Researcher: How does the starting nanobody sit on its target, a DUF402 domain-containing protein?

Target: MRQRLIDRAKRALIRRLRTRYEMIQPIPTQGMFNFRCHENCVQYVRDRPGERLGIVETIYVDGDFPILHYLVHDLAAGTYREVTLGWLAPQHEYYLIRPVHPSDFDRIHAEFSRARADWAEEFVGWFGRAVLRIKPEDVL

Starting binder: QLQLVESGGGLVQAGGSMRLSCAASGSVGLYMSGWHRQAPGKQRELVAAILSSSTGYDDSVKGRFTISRDNTKNTVYLQMNSLKVEDTAVYYCARAVASGGGKEYWGQGTQVTVSS

Computed backbone of the complex, before any changes:
């Protein structure tokens, strides 16, 4: 029951991404492999104050796995930089969701956690969360 | 409280082969696994990674190293063939739970020494 609901939520989320969101191709820029993409993006931007850089929320798809994932937005070039996965980037579908406002950079982990919870709640109802104890990280 | 147990390192002659293992203790689902190495005086670098359906390799090891996963043993392997002296390093396993903002775990490292 629990795993079936998780798998259904993932498939529904992936279908939503493929029908409603713009697919983008980030430029592999650096590989951190610490899995804290949101913090990596903030550090990257702060290390480069002379560049016009922002952060965007994306979701990438790896097989049956949607993964919430932040990228650096090169505002001057109109391109997106993968600063966490590095050379793994070309193997994934990335879907652009929304910009991350600079006012959130000082609390970027809380913003990342909120975004994950919001996505999970859209595809897992109260019963799945409260009774089956499905957590946001089970979905994305 | 996830712990990673690395094994398989040691001394090998150039041209030889070696297989590293990284077993996870505990019941936490792991999405991403990778091997890093750090040679003396150099920064740690990602060598190979495996996700759900994707694998990737640093250019310096492509065609020589293979990462694989056995989900029944909760273990990730690095098969290293055609070893070179420049592959000498401490190799670290890193593994993470499902999301990019999740918790990562590191092994203590295993020495690989390639003699000429």
């Amino acid at each position: 029951m629990r795993q079936r609901l998780i798998d259904r939520a993932k498939r529904a989320l992936i279908r939503r991404l493929r029908t409603r969101y713009e697919m983008i191709q980030p430029i592999p820029t650096q590989g951190m492999f610490n899995f804290r993409c949101h913090e990596n993006c903030v550090q990257y931007v702060r290390d480069r104050p002379g560049e016009r850089l922002g952060i965007v929320e994306t979701i990438y798809v790896d097989g049956d796995f949607p993964i919430l994932h932040y990228l650096v937005h090169d505002l001057a070039a109109g391109t997106y930089r993968e600063v966490t996965l590095g050379w793994l980037a070309p193997q994934h579908e990335y879907y652009l969701i929304r910009p991350v406002h600079p006012s959130d950079f000082d609390r970027i982990h809380a913003e990342f956690s909120r975004a994950r919870a919001d996505w999970a709640e859209e595809f897992v109802g109260w019963f799945g969360r409260a009774v089956l104890r499905i957590k946001p990280e089970d979905v994305l | 409280q996830l712990q990673l147990v690395e094994s398989g390192g040691g001394l090998v002659q150039a041209g030889g082969s070696m297989r590293l293992s990284c077993a996870a203790s505990g019941s936490v689902g792991l999405y991403m696994s990778g091997w890093h190495r750090q040679a003396p005086g150099k920064q740690r670098e990602l060598v190979a990674a495996i996700l759900s359906s994707s694998t990737g390799y640093d250019d310096s090891v492509k065609g020589r190293f293979t990462i694989s996963r056995d989900n029944t043993k909760n273990t990730v392997y690095l098969q290293m063939n055609s070893l070179k002296v420049e592959d000498t390093a401490v190799y670290y396993c890193a593994r993470a739970v499902a999301s990019g903002g999740g918790k990562e775990y590191w092994g203590q490292g295993t020495q690989v020494t390639v003699s000429s």

Modeller: The structures and binding effects described here are computed, not measured. Numbering is sequential along each chain, with no antibody scheme. Binder M32, H36, L46, A49 and A94 surround target F33, while binder M32 and A96 meet target F35. CDR2 serines hydrogen-bond to target D62, as does binder Y31, which also lies against target F65 and I67. In CDR3, E104 forms a salt bridge with target R36.

Researcher: What happens with S33Y in CDR1 and S52D in CDR2?

Modeller: The calculation disfavors the pair, so the start remains the baseline. Binder residue 52 keeps its backbone hydrogen bond to target D62, but now places a negative charge beside that acid. Binder residue 33 only grazes target F33 either way. Repulsion is a plausible cause, though the trial doesn't separate the mutations.

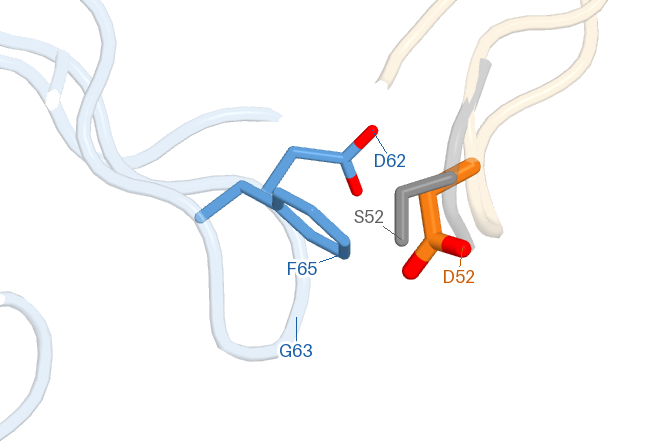
S52D is shown with the old side chain in gray, the new in orange, and target D62, G63 and F65 in blue. The close-ups each come from a single predicted structure, whose polar contacts are dashed; only those that persist from model to model count as bonds in the text.

Researcher: And Y57H in CDR2 with S99R in CDR3?

Modeller: This design is far more likely to bind, by the model, and becomes the baseline. Binder residue 99 trades a hydrogen bond to target R116 for marginal contact with target D138, and binder 57 still only brushes target W87. Binder L30 settles against target F35 and I67. These contacts don't readily explain so large a gain.

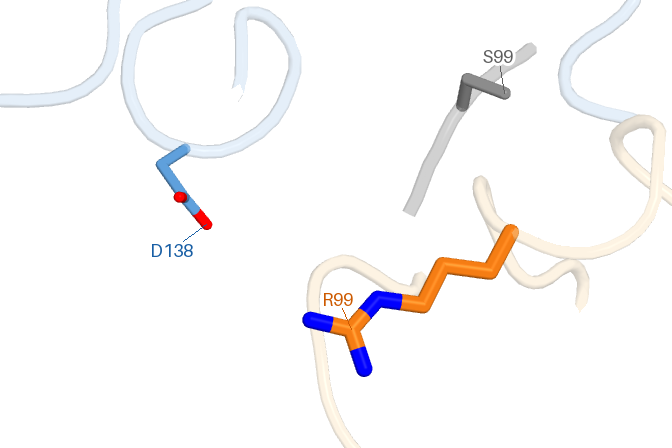
S99R is shown near target D138, with the old binder laid onto the new pose.

Researcher: What about L30Y in CDR1, with S52I and the reversal H57Y?

Modeller: The set is favored, and all three carry forward. Binder Y30 keeps leucine's contacts, reaches target Y60, D62 and F65 too, and hydrogen-bonds to Y60 and D62. A ring tipped with a hydroxyl seems suited to this partly greasy, partly polar patch. Binder residues 52 and 57 keep their partners, but credit can't be divided from this trial alone.

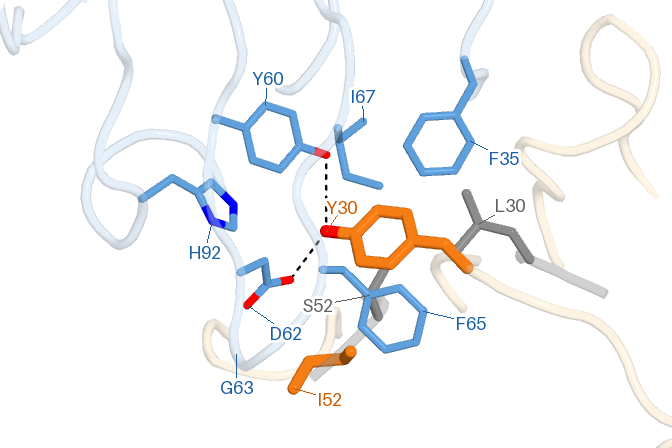
L30Y and S52I are shown with target F35, Y60, D62, F65 and I67.

Researcher: How does A96S in CDR3 fare?

Modeller: It is disfavored, and alanine stays. Both side chains rest against target F33 and F35, so the cost may come from putting a polar hydroxyl against two nonpolar rings.

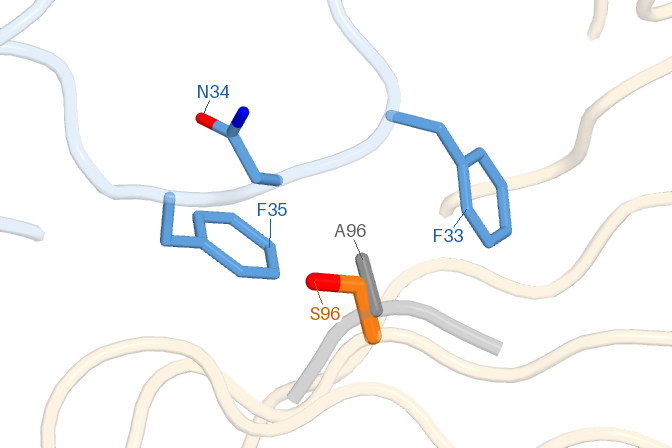
A96S is shown beside target F33, N34 and F35.

Researcher: What does Y30F do?

Modeller: By the model, it makes binding far less likely. Removing just the hydroxyl eliminates the hydrogen bonds to target Y60 and D62, and the ring no longer holds any stable contact with the target. That suggests the bonds anchor the ring in place.

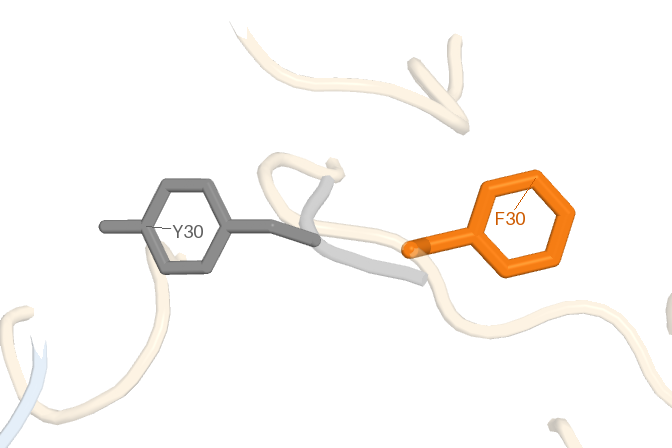
Y30F is shown with the old binder laid onto the new pose and no target residue close enough to draw.

Researcher: And Y30V?

Modeller: The calculation disfavors it. Valine, short and unable to hydrogen-bond through its side chain, merely skims target F35. Binder S54 regains hydrogen bonds to target D62, which might be why the setback is smaller than with phenylalanine.

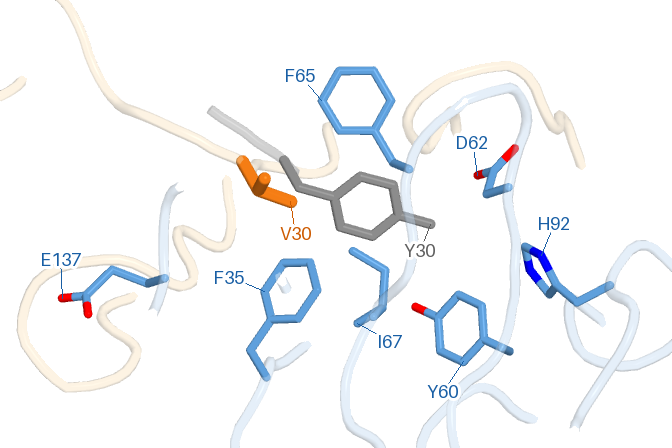
Y30V is shown with target F35, Y60, D62, F65 and I67.

Researcher: Suppose Y30L comes with its neighbor Y31I?

Modeller: That variant is less likely to bind, by the model, so both tyrosines stay. Leucine reaches target F35 and I67 but gives up Y60, D62 and F65. Binder residue 31 now has only glancing contact with target F35, whichever side chain it carries, so the loss probably stems from position 30.

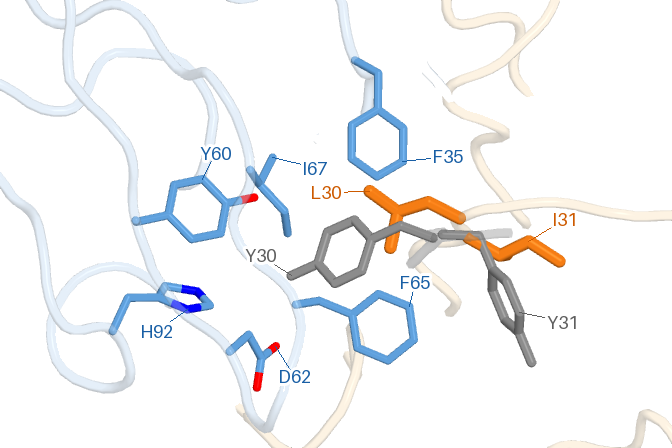
Y30L and Y31I are shown with target F35, Y60, D62, F65 and I67.

Researcher: What comes of S54R in CDR2 with E104D in CDR3?

Modeller: The calculation has no real preference, and the baseline stands. Binder R54 leaves target Q91 for a salt bridge with D62 and contacts along L88 to P90, but binder I52 and S53 lose their backbone bonds to D62. The shorter binder D104 still pairs with target R36 while letting go of N34. Gains and losses may cancel.

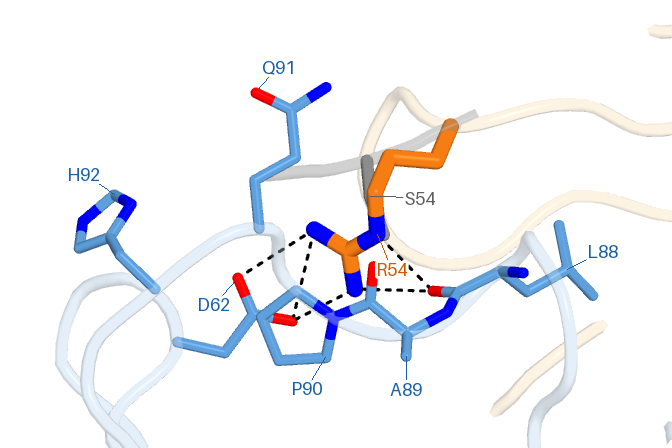
S54R is shown with target D62, L88, A89, P90 and Q91.

Researcher: How about I52W together with V97T and E104R in CDR3?

Modeller: The combination is disfavored. Binder R104 hydrogen-bonds to the backbone of target M32 and F33, but being positive it cannot keep the salt bridge to target R36. Binder W52 loses the backbone bond to target D62, while binder 97 stays at the fringe of target F35. Either lost interaction could matter.

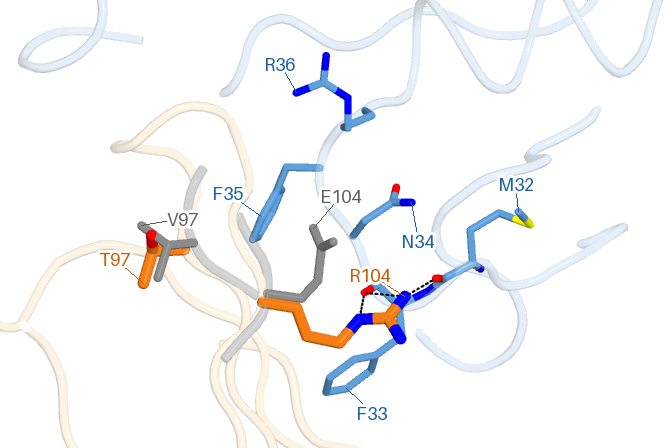
E104R and V97T are shown with target M32 through R36.

Researcher: And G56V in CDR2 with E104H?

Modeller: The calculation strongly disfavors them. Binder V56 makes fuller contact with target W87 and L88 than glycine does, but binder A49 loses W87, and H104 forms no salt bridge with target R36. The missing charge pair may contribute, as may crowding by valine.

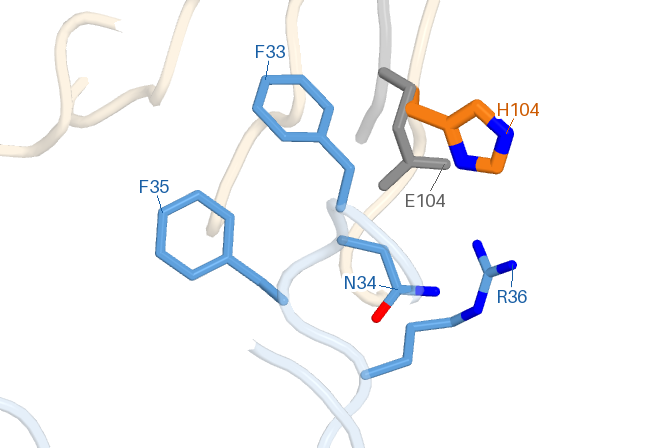
E104H is shown with target F33, N34, F35 and R36.

Researcher: What does S33D in CDR1 do?

Modeller: It is favored by the calculation and joins the baseline. Aspartate, like serine, hardly meets target F33. Elsewhere, the backbone of binder G100 gains a hydrogen bond to target E137, while binder S53 loses one to target Q91. Any benefit seems indirect, perhaps through the positioning of CDR3.

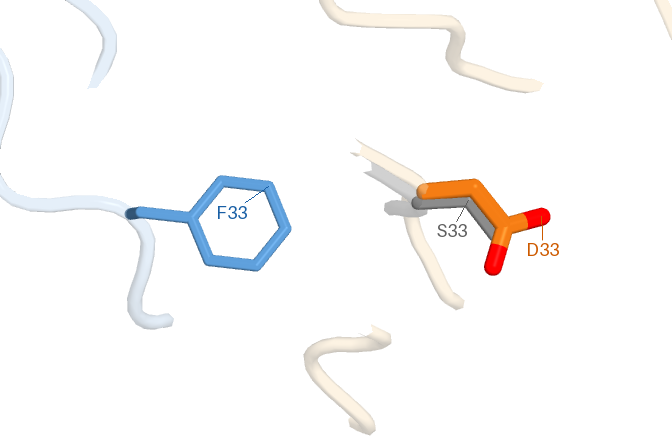
S33D is shown near target F33.

Researcher: And D33V at the same position?

Modeller: Binding becomes less likely, by the model, so aspartate stays. Contact with target F33 remains faint, and the bond from binder G100 to target E137 disappears, which fits an indirect role.

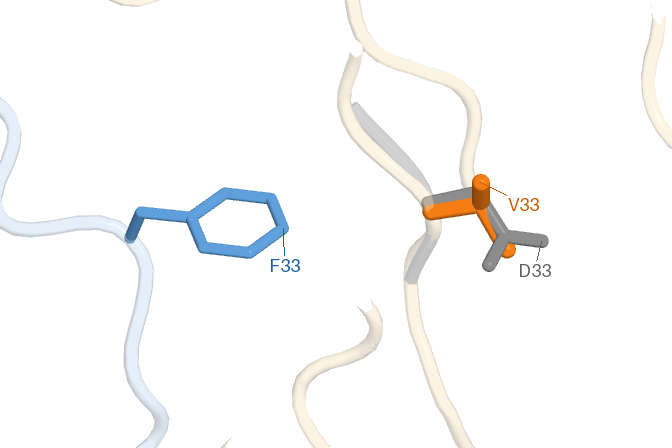
D33V is shown near target F33.

Researcher: What about M32R in CDR1 with A96T in CDR3?

Modeller: This pair is heavily disfavored. Binder M32 lies against target F33, N34, F35 and L85. Arginine keeps F35 and hydrogen-bonds to target Y60 and the N34 backbone, but binder positions 32, 94 and 96 all lose target F33. A charge and extra bulk probably fit this hydrophobic cluster poorly, though neither is tested alone.

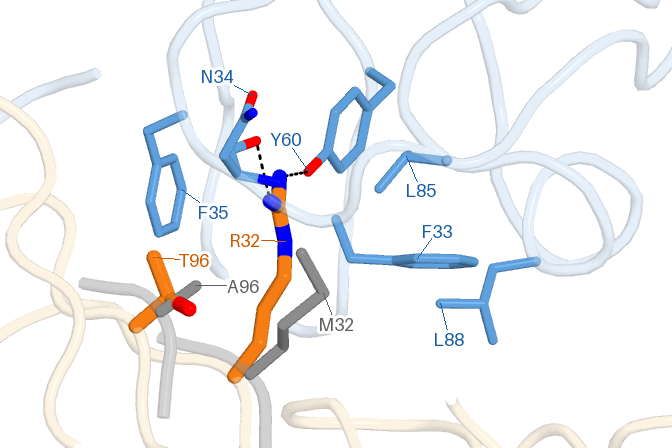
M32R and A96T are shown with target F33, N34, F35, Y60 and L85.

Researcher: How do I52S and R99E fare together?

Modeller: The design is about as likely to bind, by the model, and the baseline is kept. Serine preserves the backbone bond to target D62 and the contact with target F65. In the baseline, binder R99 lies against target E137 and pairs with D138, whereas glutamate pairs with target K135. This stretch of the target seems to offer a partner for either charge.

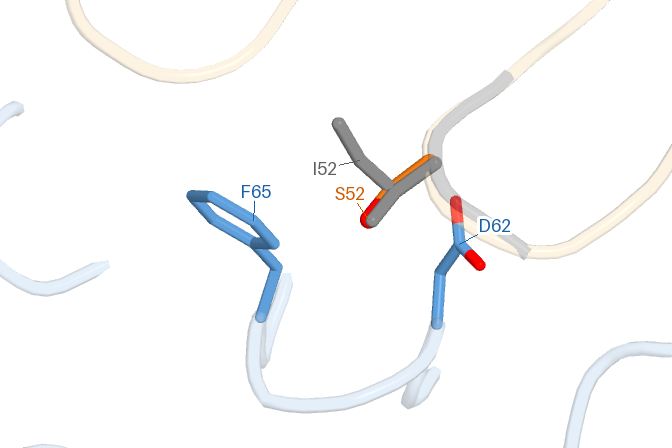
I52S is shown with target D62 and F65.

Researcher: What happens with E104I?

Modeller: The calculation disfavors it. Isoleucine finds target F33 but gives up N34 and the salt bridge to R36, and the backbone of binder G102 loses R36 as well. As a lone mutation, this is the clearest sign that an acid suits the position.

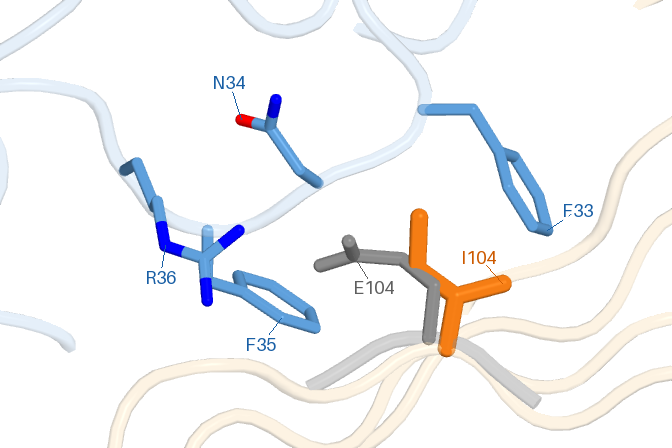
E104I is shown with target F33, N34, F35 and R36.

Researcher: Which design comes out best overall?

Modeller: The one carrying L30Y, S33D, S52I and S99R. By the model it is far more likely to bind than the start, and its interface is predicted with confidence.

Its sequence is: QLQLVESGGGLVQAGGSMRLSCAASGSVGYYMDGWHRQAPGKQRELVAAILISSTGYDDSVKGRFTISRDNTKNTVYLQMNSLKVEDTAVYYCARAVARGGGKEYWGQGTQVTVSS

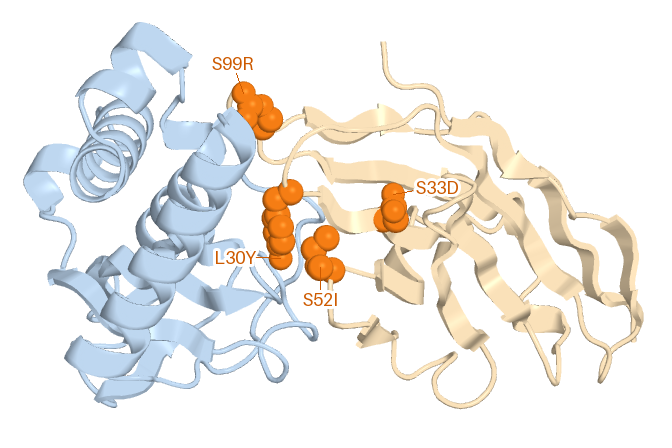
The whole final complex is shown with the target in pale blue, the binder in pale orange, and side chains that differ from the start as orange spheres.

Researcher: So what does this target want from a binder?

Modeller: The predictions favor tyrosine at binder position 30, its ring against target F35, F65 and I67 and its hydroxyl bonded to target Y60 and D62. They favor largely nonpolar cover for target F33 and F35, including binder M32 and a small A96, and an acid at binder 104 facing target R36. CDR2 holds target D62 through backbone and serine hydrogen bonds. Aspartate is preferred at binder 33, apparently indirectly, while binder 99 seems to accept either charge.

They argue against replacing binder Y30 with a purely hydrophobic residue, adding a hydroxyl at binder 96, or removing the acid at binder 104. Less certainly, since those mutations come in pairs, they also disfavor arginine at binder 32 and an acid at binder 52, beside target D62.